The target is the His-Xaa-Ser system protein HxsD, from Burkholderiales.

Target sequence: MTTTVRPLLSGNIRKGSMPEIRFDSTLYSADTIKRALYRMSDRLSADIQTGDGCFICTLHFLPGKSPESIAYDVANFRKEVLDQDLREKIRTETESVRNLILAHAFSKTGLIADEQVSAH

Starting nanobody, numbered sequentially like the target: QVQLQESGGGLVQPGGSLTLSCAASGYTSSIESNGWFRQAPGKENEGVAAILVGDGRATYADSVKGRFTISRDNAKDTVYLRMNSLKPEDTAIYYCASVPYWTFNSEYYLYWGQGTQVTVSS

Co-folded model of the target and the binder:
């Protein structure tokens, strides 16, 4: 029940590709993915390409990492992308409210004190 | 934790057809790629086919291209390998594997089945 891993003999593994993961480019920005990669830079790096409506990340790890360690790092990278996406949305919403607060404060301290807030 | 169970292996004559199945259970929502790998007596492990869960894109070894088809039933968390025009050199133990990213390199696959024997002989 806990014995799900049995490695096959090595052989043609030198011809295999590096691990890839994909993110829908309509759901995530490239900047979000890059921020997540920066936060993971002590464990992995990635080449990012676009294709098929996705950001395609080819992942690179230190030599000798086990498949379990690699899968753990990939799971954390996916979690970091979600976290950075949330942070971006919160930043955008907060910026809009802050800009509205600043605009309101600026109009009260602006050059024209009275009712002249409209038009130009 | 993902558990994989292969089925459908057996003895078949050259030119025959066989379909392997691999049922996944456990944390199946984490699976992004399924692969079929094989090891023949006295030979190294080789990748046969792999499929990306989301869009169904598949990759095949040159030795099986045009003869084998990988497919996945996402509702059943089951991946299939349809093998046509079988040759004696296709004789091997076939292993199903899964991983939460895309790769065709067996070194990076995390979860493995126990294997099913396919024998192509007259």
């Amino acid at each position: 029940m806990t014995t799900t891993v049995r490695p096959l003999l090595s052989g043609n593994i030198r011809k295999g590709s590096m691990p890839e993961i994909r993110f829908d480019s309509t759901l995530y920005s490239a900047d979000t993915i890059k921020r997540a990669l920066y936060r993971m830079s002590d464990r992995l790096s990635a080449d990012i390409q676009t294709g098929d409506g996705c950001f395609i990340c080819t992942l690179h790890f230190l030599p000798g990492k086990s498949p379990e360690s690699i899968a753990y790092d990939v799971a954390n990278f996916r979690k970091e992308v979600l976290d950075q996406d949330l942070r971006e949305k919160i930043r955008t919403e907060t910026e809009s409210v802050r800009n509205l607060i600043l605009a309101h404060a600026f109009s009260k301290t602006g050059l024209i004190a009275d009712e002249q807030v409209s038009a130009h | 934790q993902v558990q994989l169970q292969e089925s459908g292996g057996g003895l078949v004559q050259p030119g025959g057809s066989l379909t392997l199945s691999c049922a996944a259970s456990g944390y199946t929502s984490s699976i992004e790629s399924n692969g079929w790998f094989r090891q023949a007596p006295g030979k190294e492990n080789e990748g046969v086919a792999a499929i990306l869960v989301g869009d169904g894109r598949a990759t095949y070894a040159d030795s099986v291209k045009g003869r084998f088809t990988i497919s996945r039933d996402n509702a059943k968390d089951t991946v299939y390998l349809r093998m046509n025009s079988l040759k004696p050199e296709d004789t091997a133990i076939y292993y199903c594997a899964s991983v939460p990213y895309w790769t065709f390199n067996s070194e990076y696959y995390l979860y493995w089945g126990q294997g099913t024997q396919v024998t192509v002989s007259s």

All structures and binding outcomes here are computational estimates, and none has been measured.

The first step is Y108I, in the binder's CDR3, where the tyrosine rests against target residues M18, P19 and I70. Predicted binding is greatly reduced. The model finds no reliable placement for the variant, which suggests that the shorter isoleucine cannot replace a ring spanning the target's loop and helix.

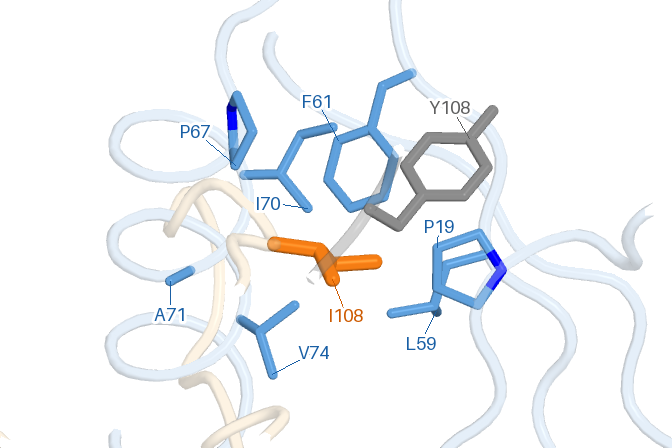
Y108I overlaid on the reference pose near target P19, P67 and I70, with the old side chain gray, the new one orange and target residues blue. Throughout, dashed lines are the polar contacts of just the one model drawn; the discussion ignores those that don't recur across predictions.

N105H changes a CDR3 asparagine that lies against target I13. Predicted affinity decreases. The histidine sits against target G16 and S17 instead, and binder L52 loses its packing with target R22. A bulkier ring may fit this loop less comfortably.

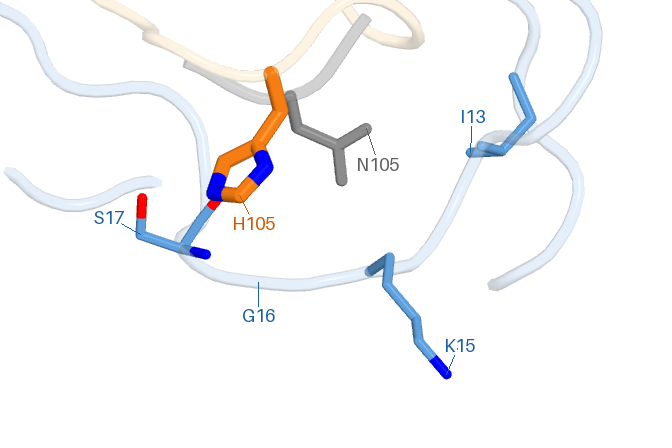
N105H with target I13, K15, G16 and S17.

In CDR1, S29Y replaces a serine that makes no consistent contact with the target. Predicted binding is improved, and this variant becomes the reference. The tyrosine lies on A71 and A75 of the target helix, while binder Y101 gives up A71. These small alanines probably leave a flat, nonpolar surface that a ring can cover.

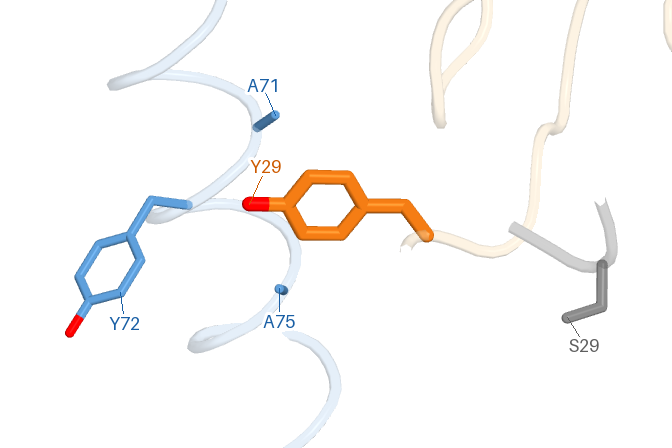
S29Y beside target A71, Y72 and A75, with the old binder overlaid on the new pose.

P100K alters a CDR3 proline that touches target A71 and hydrogen-bonds through its backbone to target R78. The mutation is predicted to be severely damaging. No dependable pose emerges. Lysine may loosen a loop that proline holds in shape, and it brings positive charge near R78.

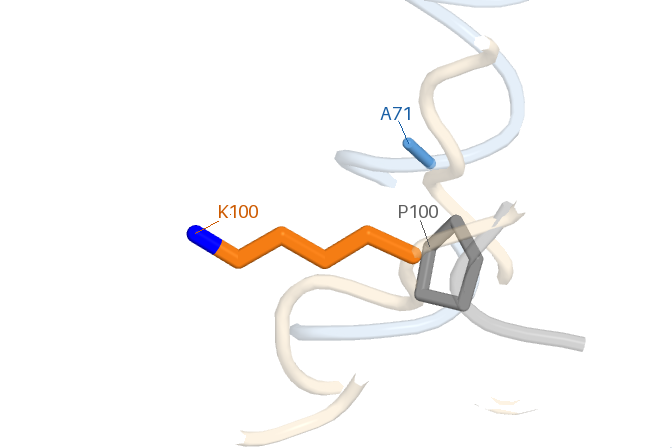
P100K overlaid on the reference pose beside target A71.

Y109F removes the hydroxyl from a CDR3 tyrosine that only grazes target P67. The result is a predicted loss. Phenylalanine brushes target R6 and P67, and binder N45 gains contact with target L9, but the salt bridge from binder R57 to target D52 disappears. The local contacts do not explain the loss.

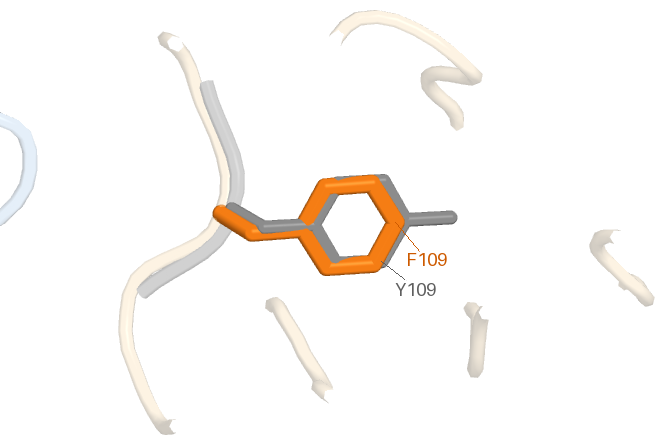
Y109F, with no target residue near enough to draw.

L110A shortens a CDR3 leucine nestled against P67 and E68 of the target helix. By the model, the variant is much less likely to bind. Alanine touches the same residues, but the binder shifts and its Y29 loses target A71. Leucine's bulk probably helps seat the binder on the helix.

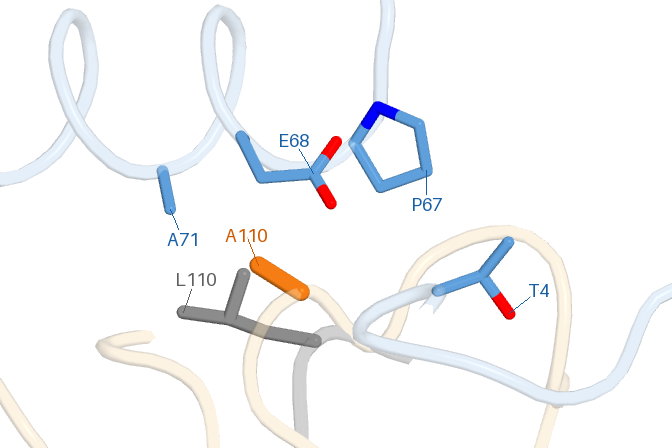
L110A with target T4, P67, E68 and A71.

The next step, Y101E, changes a CDR3 tyrosine set among target P19, I70 and V74. Predicted affinity decreases sharply. The model cannot place the variant with confidence, plausibly because burying a carboxylate among these nonpolar side chains is costly.

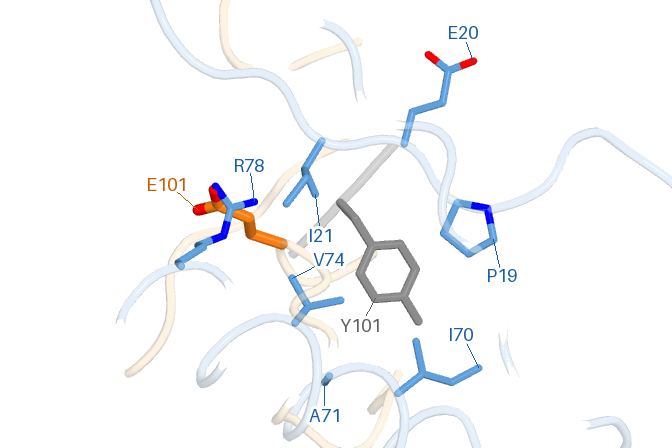
Y101E overlaid on the reference pose near target P19, I21, I70 and V74.

Y29I exchanges the CDR1 ring that covers target A71 and A75 for a branched side chain. Predicted binding is reduced. The pose moves, and isoleucine, like the original serine, makes no lasting contact. Reach and a broad face seem to matter here more than hydrophobicity alone.

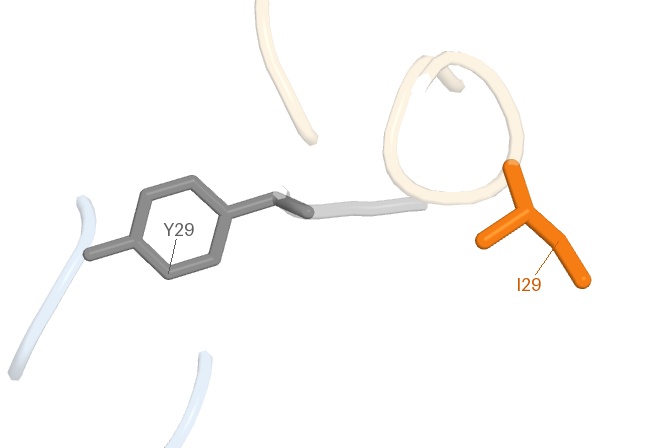
Y29I, with the old binder overlaid on the new pose and no target residue near enough to draw.

L110Y and Y111S come together in CDR3, where the leucine contacts target P67 and E68 and the tyrosine has no regular partner. The pair brings a large predicted loss. The variant has no reliable pose. A ring at 110 might crowd the helix, or Y111 might support the binder's own loop, but the effects cannot be separated.

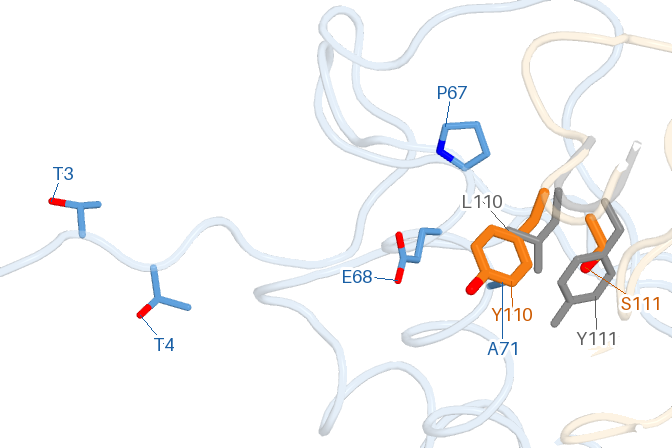
L110Y and Y111S with target T3, T4, P67, E68 and A71.

Another step pairs L52F, at a CDR2 leucine now just skimming target R22, with Y111H, at the CDR3 tyrosine that has no steady target contact. Predicted binding is strongly reduced. The phenylalanine still only skims R22, the histidine grazes target T4, and binder Y29 comes away from target A71 and A75. That separation may contribute, though neither mutation can be singled out.

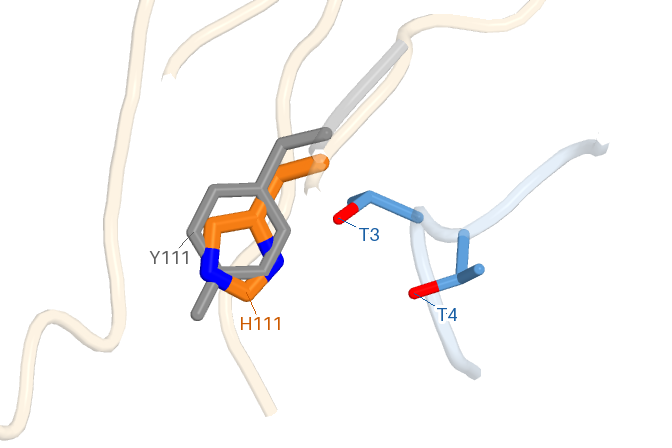
Y111H with target T3 and T4.

N105S shrinks the CDR3 asparagine, which in the current reference leans on target G16. The mutation is predicted to be tolerated, with no clear gain, so the reference stays. Serine settles against target S17. Taken with the histidine result, this suggests that small polar residues suit the position.

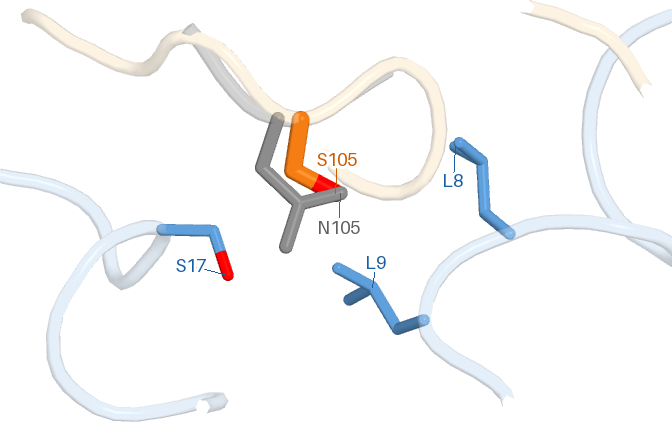
N105S with target L8, L9 and S17, the old binder overlaid on the new pose.

Y101M and W102Y change neighbors in CDR3. The tyrosine contacts target P19, I70 and V74, while the tryptophan lies against target E20 and forms a backbone hydrogen bond with it. Predicted binding is essentially unchanged, and the pair is not kept. In a shifted pose, methionine retains the old contacts and reaches target I21, L59 and F61, and Y102 preserves the E20 interactions. Binder T103 gains target P19, while binder Y108 loses target M18. Unlike glutamate, methionine appears to suit this hydrophobic site.

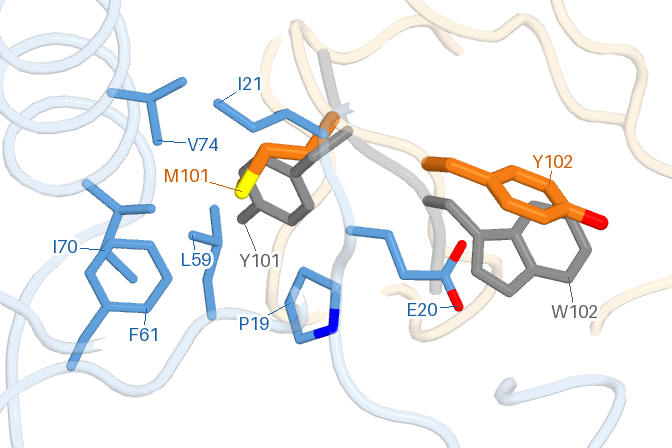
Y101M and W102Y with target P19, E20, I21, L59, F61, I70 and V74.

Also in CDR3, V99A trims a valine with no stable target contact, and T103V replaces a threonine that lightly touches target S17 and P19. Predicted affinity increases, and both mutations enter the reference. A99 still has no steady partner, whereas V103 rests on P19. A methyl in place of a hydroxyl plausibly suits the proline ring, although either mutation could account for the gain.

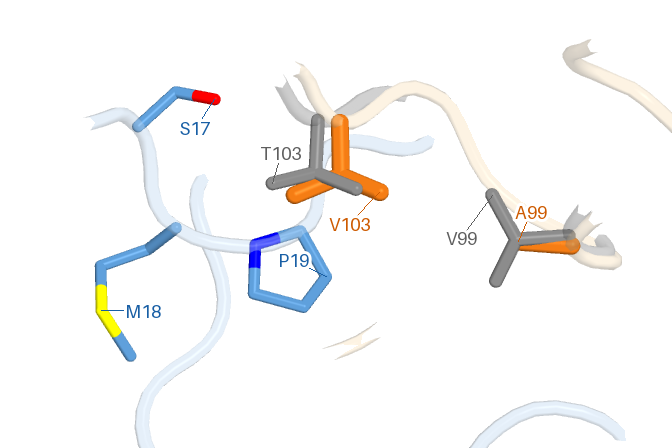
T103V and V99A with target S17, M18 and P19.

E107R reverses the charge of a CDR3 glutamate that scarcely reaches target P67. The mutation is predicted to be advantageous and is carried forward. Arginine hydrogen-bonds to the backbone of target K65. Binder F104 also gains a backbone hydrogen bond with target G16, and binder L110 extends to target A71. The likely advantage is a long hydrogen-bond donor that can reach a backbone carbonyl, as glutamate cannot.

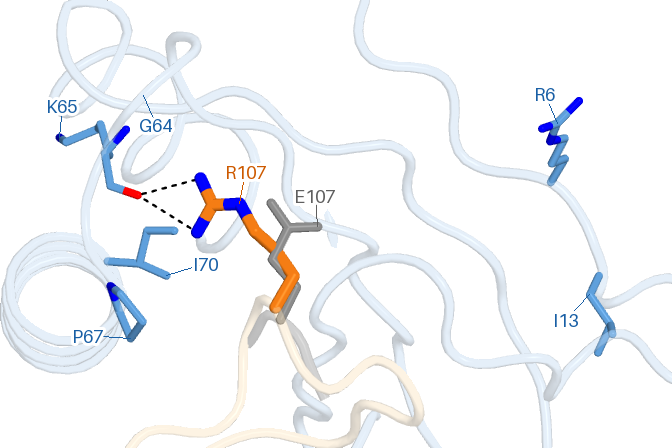
E107R with target G64, K65, P67 and I70.

F104Q replaces the CDR3 phenylalanine whose backbone bonds to target G16. Predicted affinity stays about level, and the reference stands. Q104 makes backbone hydrogen bonds with target I13, R14 and S17, and further packs against and bonds to R14. Binder N105 gains target N12, but binder L110 loses target A71. The target loop may be adaptable enough to trade one arrangement for another without benefit.

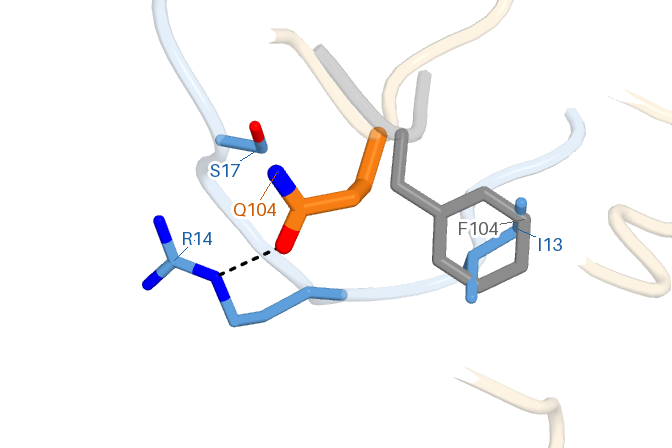
F104Q with target I13, R14 and S17, the old binder overlaid on the new pose.

L52T puts a smaller, polar residue in place of the CDR2 leucine at the fringe of target R22. Predicted binding is virtually unchanged, so leucine remains. Threonine makes no persistent contact, implying that the light touch on R22 contributes little.

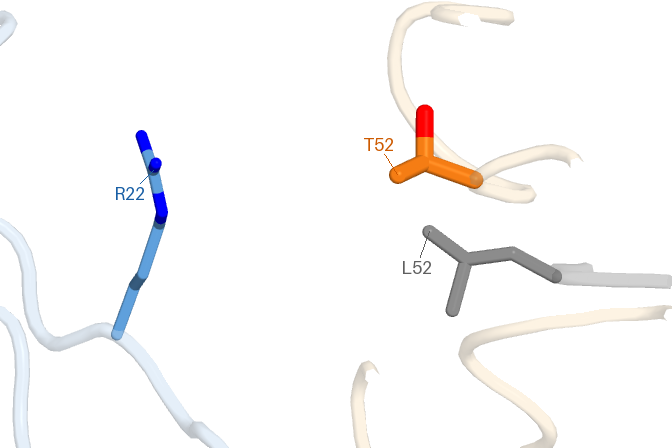
L52T with target R22.

W102H changes the CDR3 tryptophan that lies along target E20 and pairs with its backbone. By the model, the variant is about as likely to bind, and it is not adopted. Histidine keeps both interactions as the pose shifts. Binder T59 meets target I13, and binder F104 exchanges target G16 for R14 and S17. The backbone bond probably matters more than ring size.

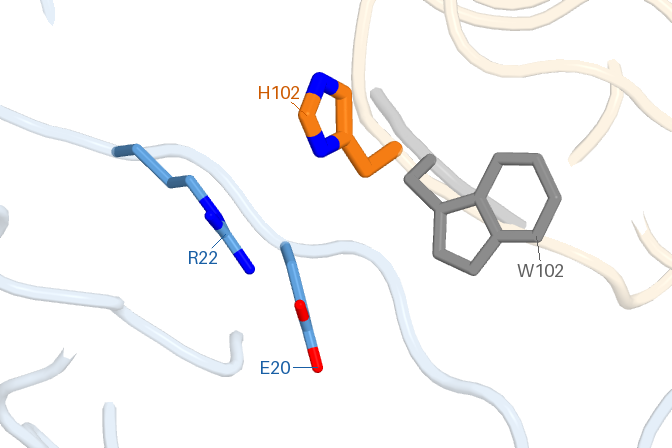
W102H with target E20 and R22, the old binder overlaid on the new pose.

The best design carries S29Y, V99A, T103V and E107R. Its predicted binding is greatly improved over the start, and its interface is modelled with confidence.

Final sequence: QVQLQESGGGLVQPGGSLTLSCAASGYTYSIESNGWFRQAPGKENEGVAAILVGDGRATYADSVKGRFTISRDNAKDTVYLRMNSLKPEDTAIYYCASAPYWVFNSRYYLYWGQGTQVTVSS

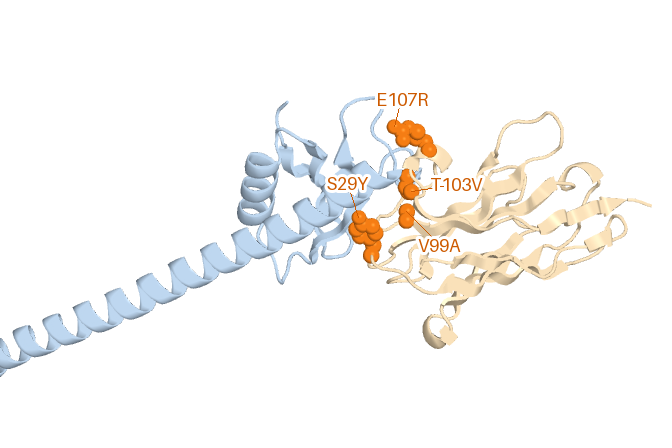
The final complex, with the target pale blue, the binder pale orange and side chains that differ from the start as orange spheres.

The predictions favor a binder that covers the nonpolar surface formed by target P19 and the helix from P67 to A75. On the binder, that means tyrosine at 29 and 108, proline at 100, leucine at 110 and a large hydrophobic residue at 101, where methionine is tolerated alongside W102Y. Valine at 103 is favored together with alanine at 99.

Around this core, the predictions favor hydrogen bonds to the target backbone: arginine at 107 for target K65, a small polar residue at 105 near target S17, and main-chain pairing from 102 and 104, where the side chains have some freedom. Salt bridges from binder E32, D55 and R57 to target R78, R22 and D52, respectively, complete the modelled interface, though these positions were not varied.

The predictions disfavor lysine at 100, glutamate at 101, the smaller side chains tried at 29, 108 and 110, histidine at 105 and phenylalanine at 109. Y111 is best retained as a precaution, since both paired changes involving it bring large predicted losses.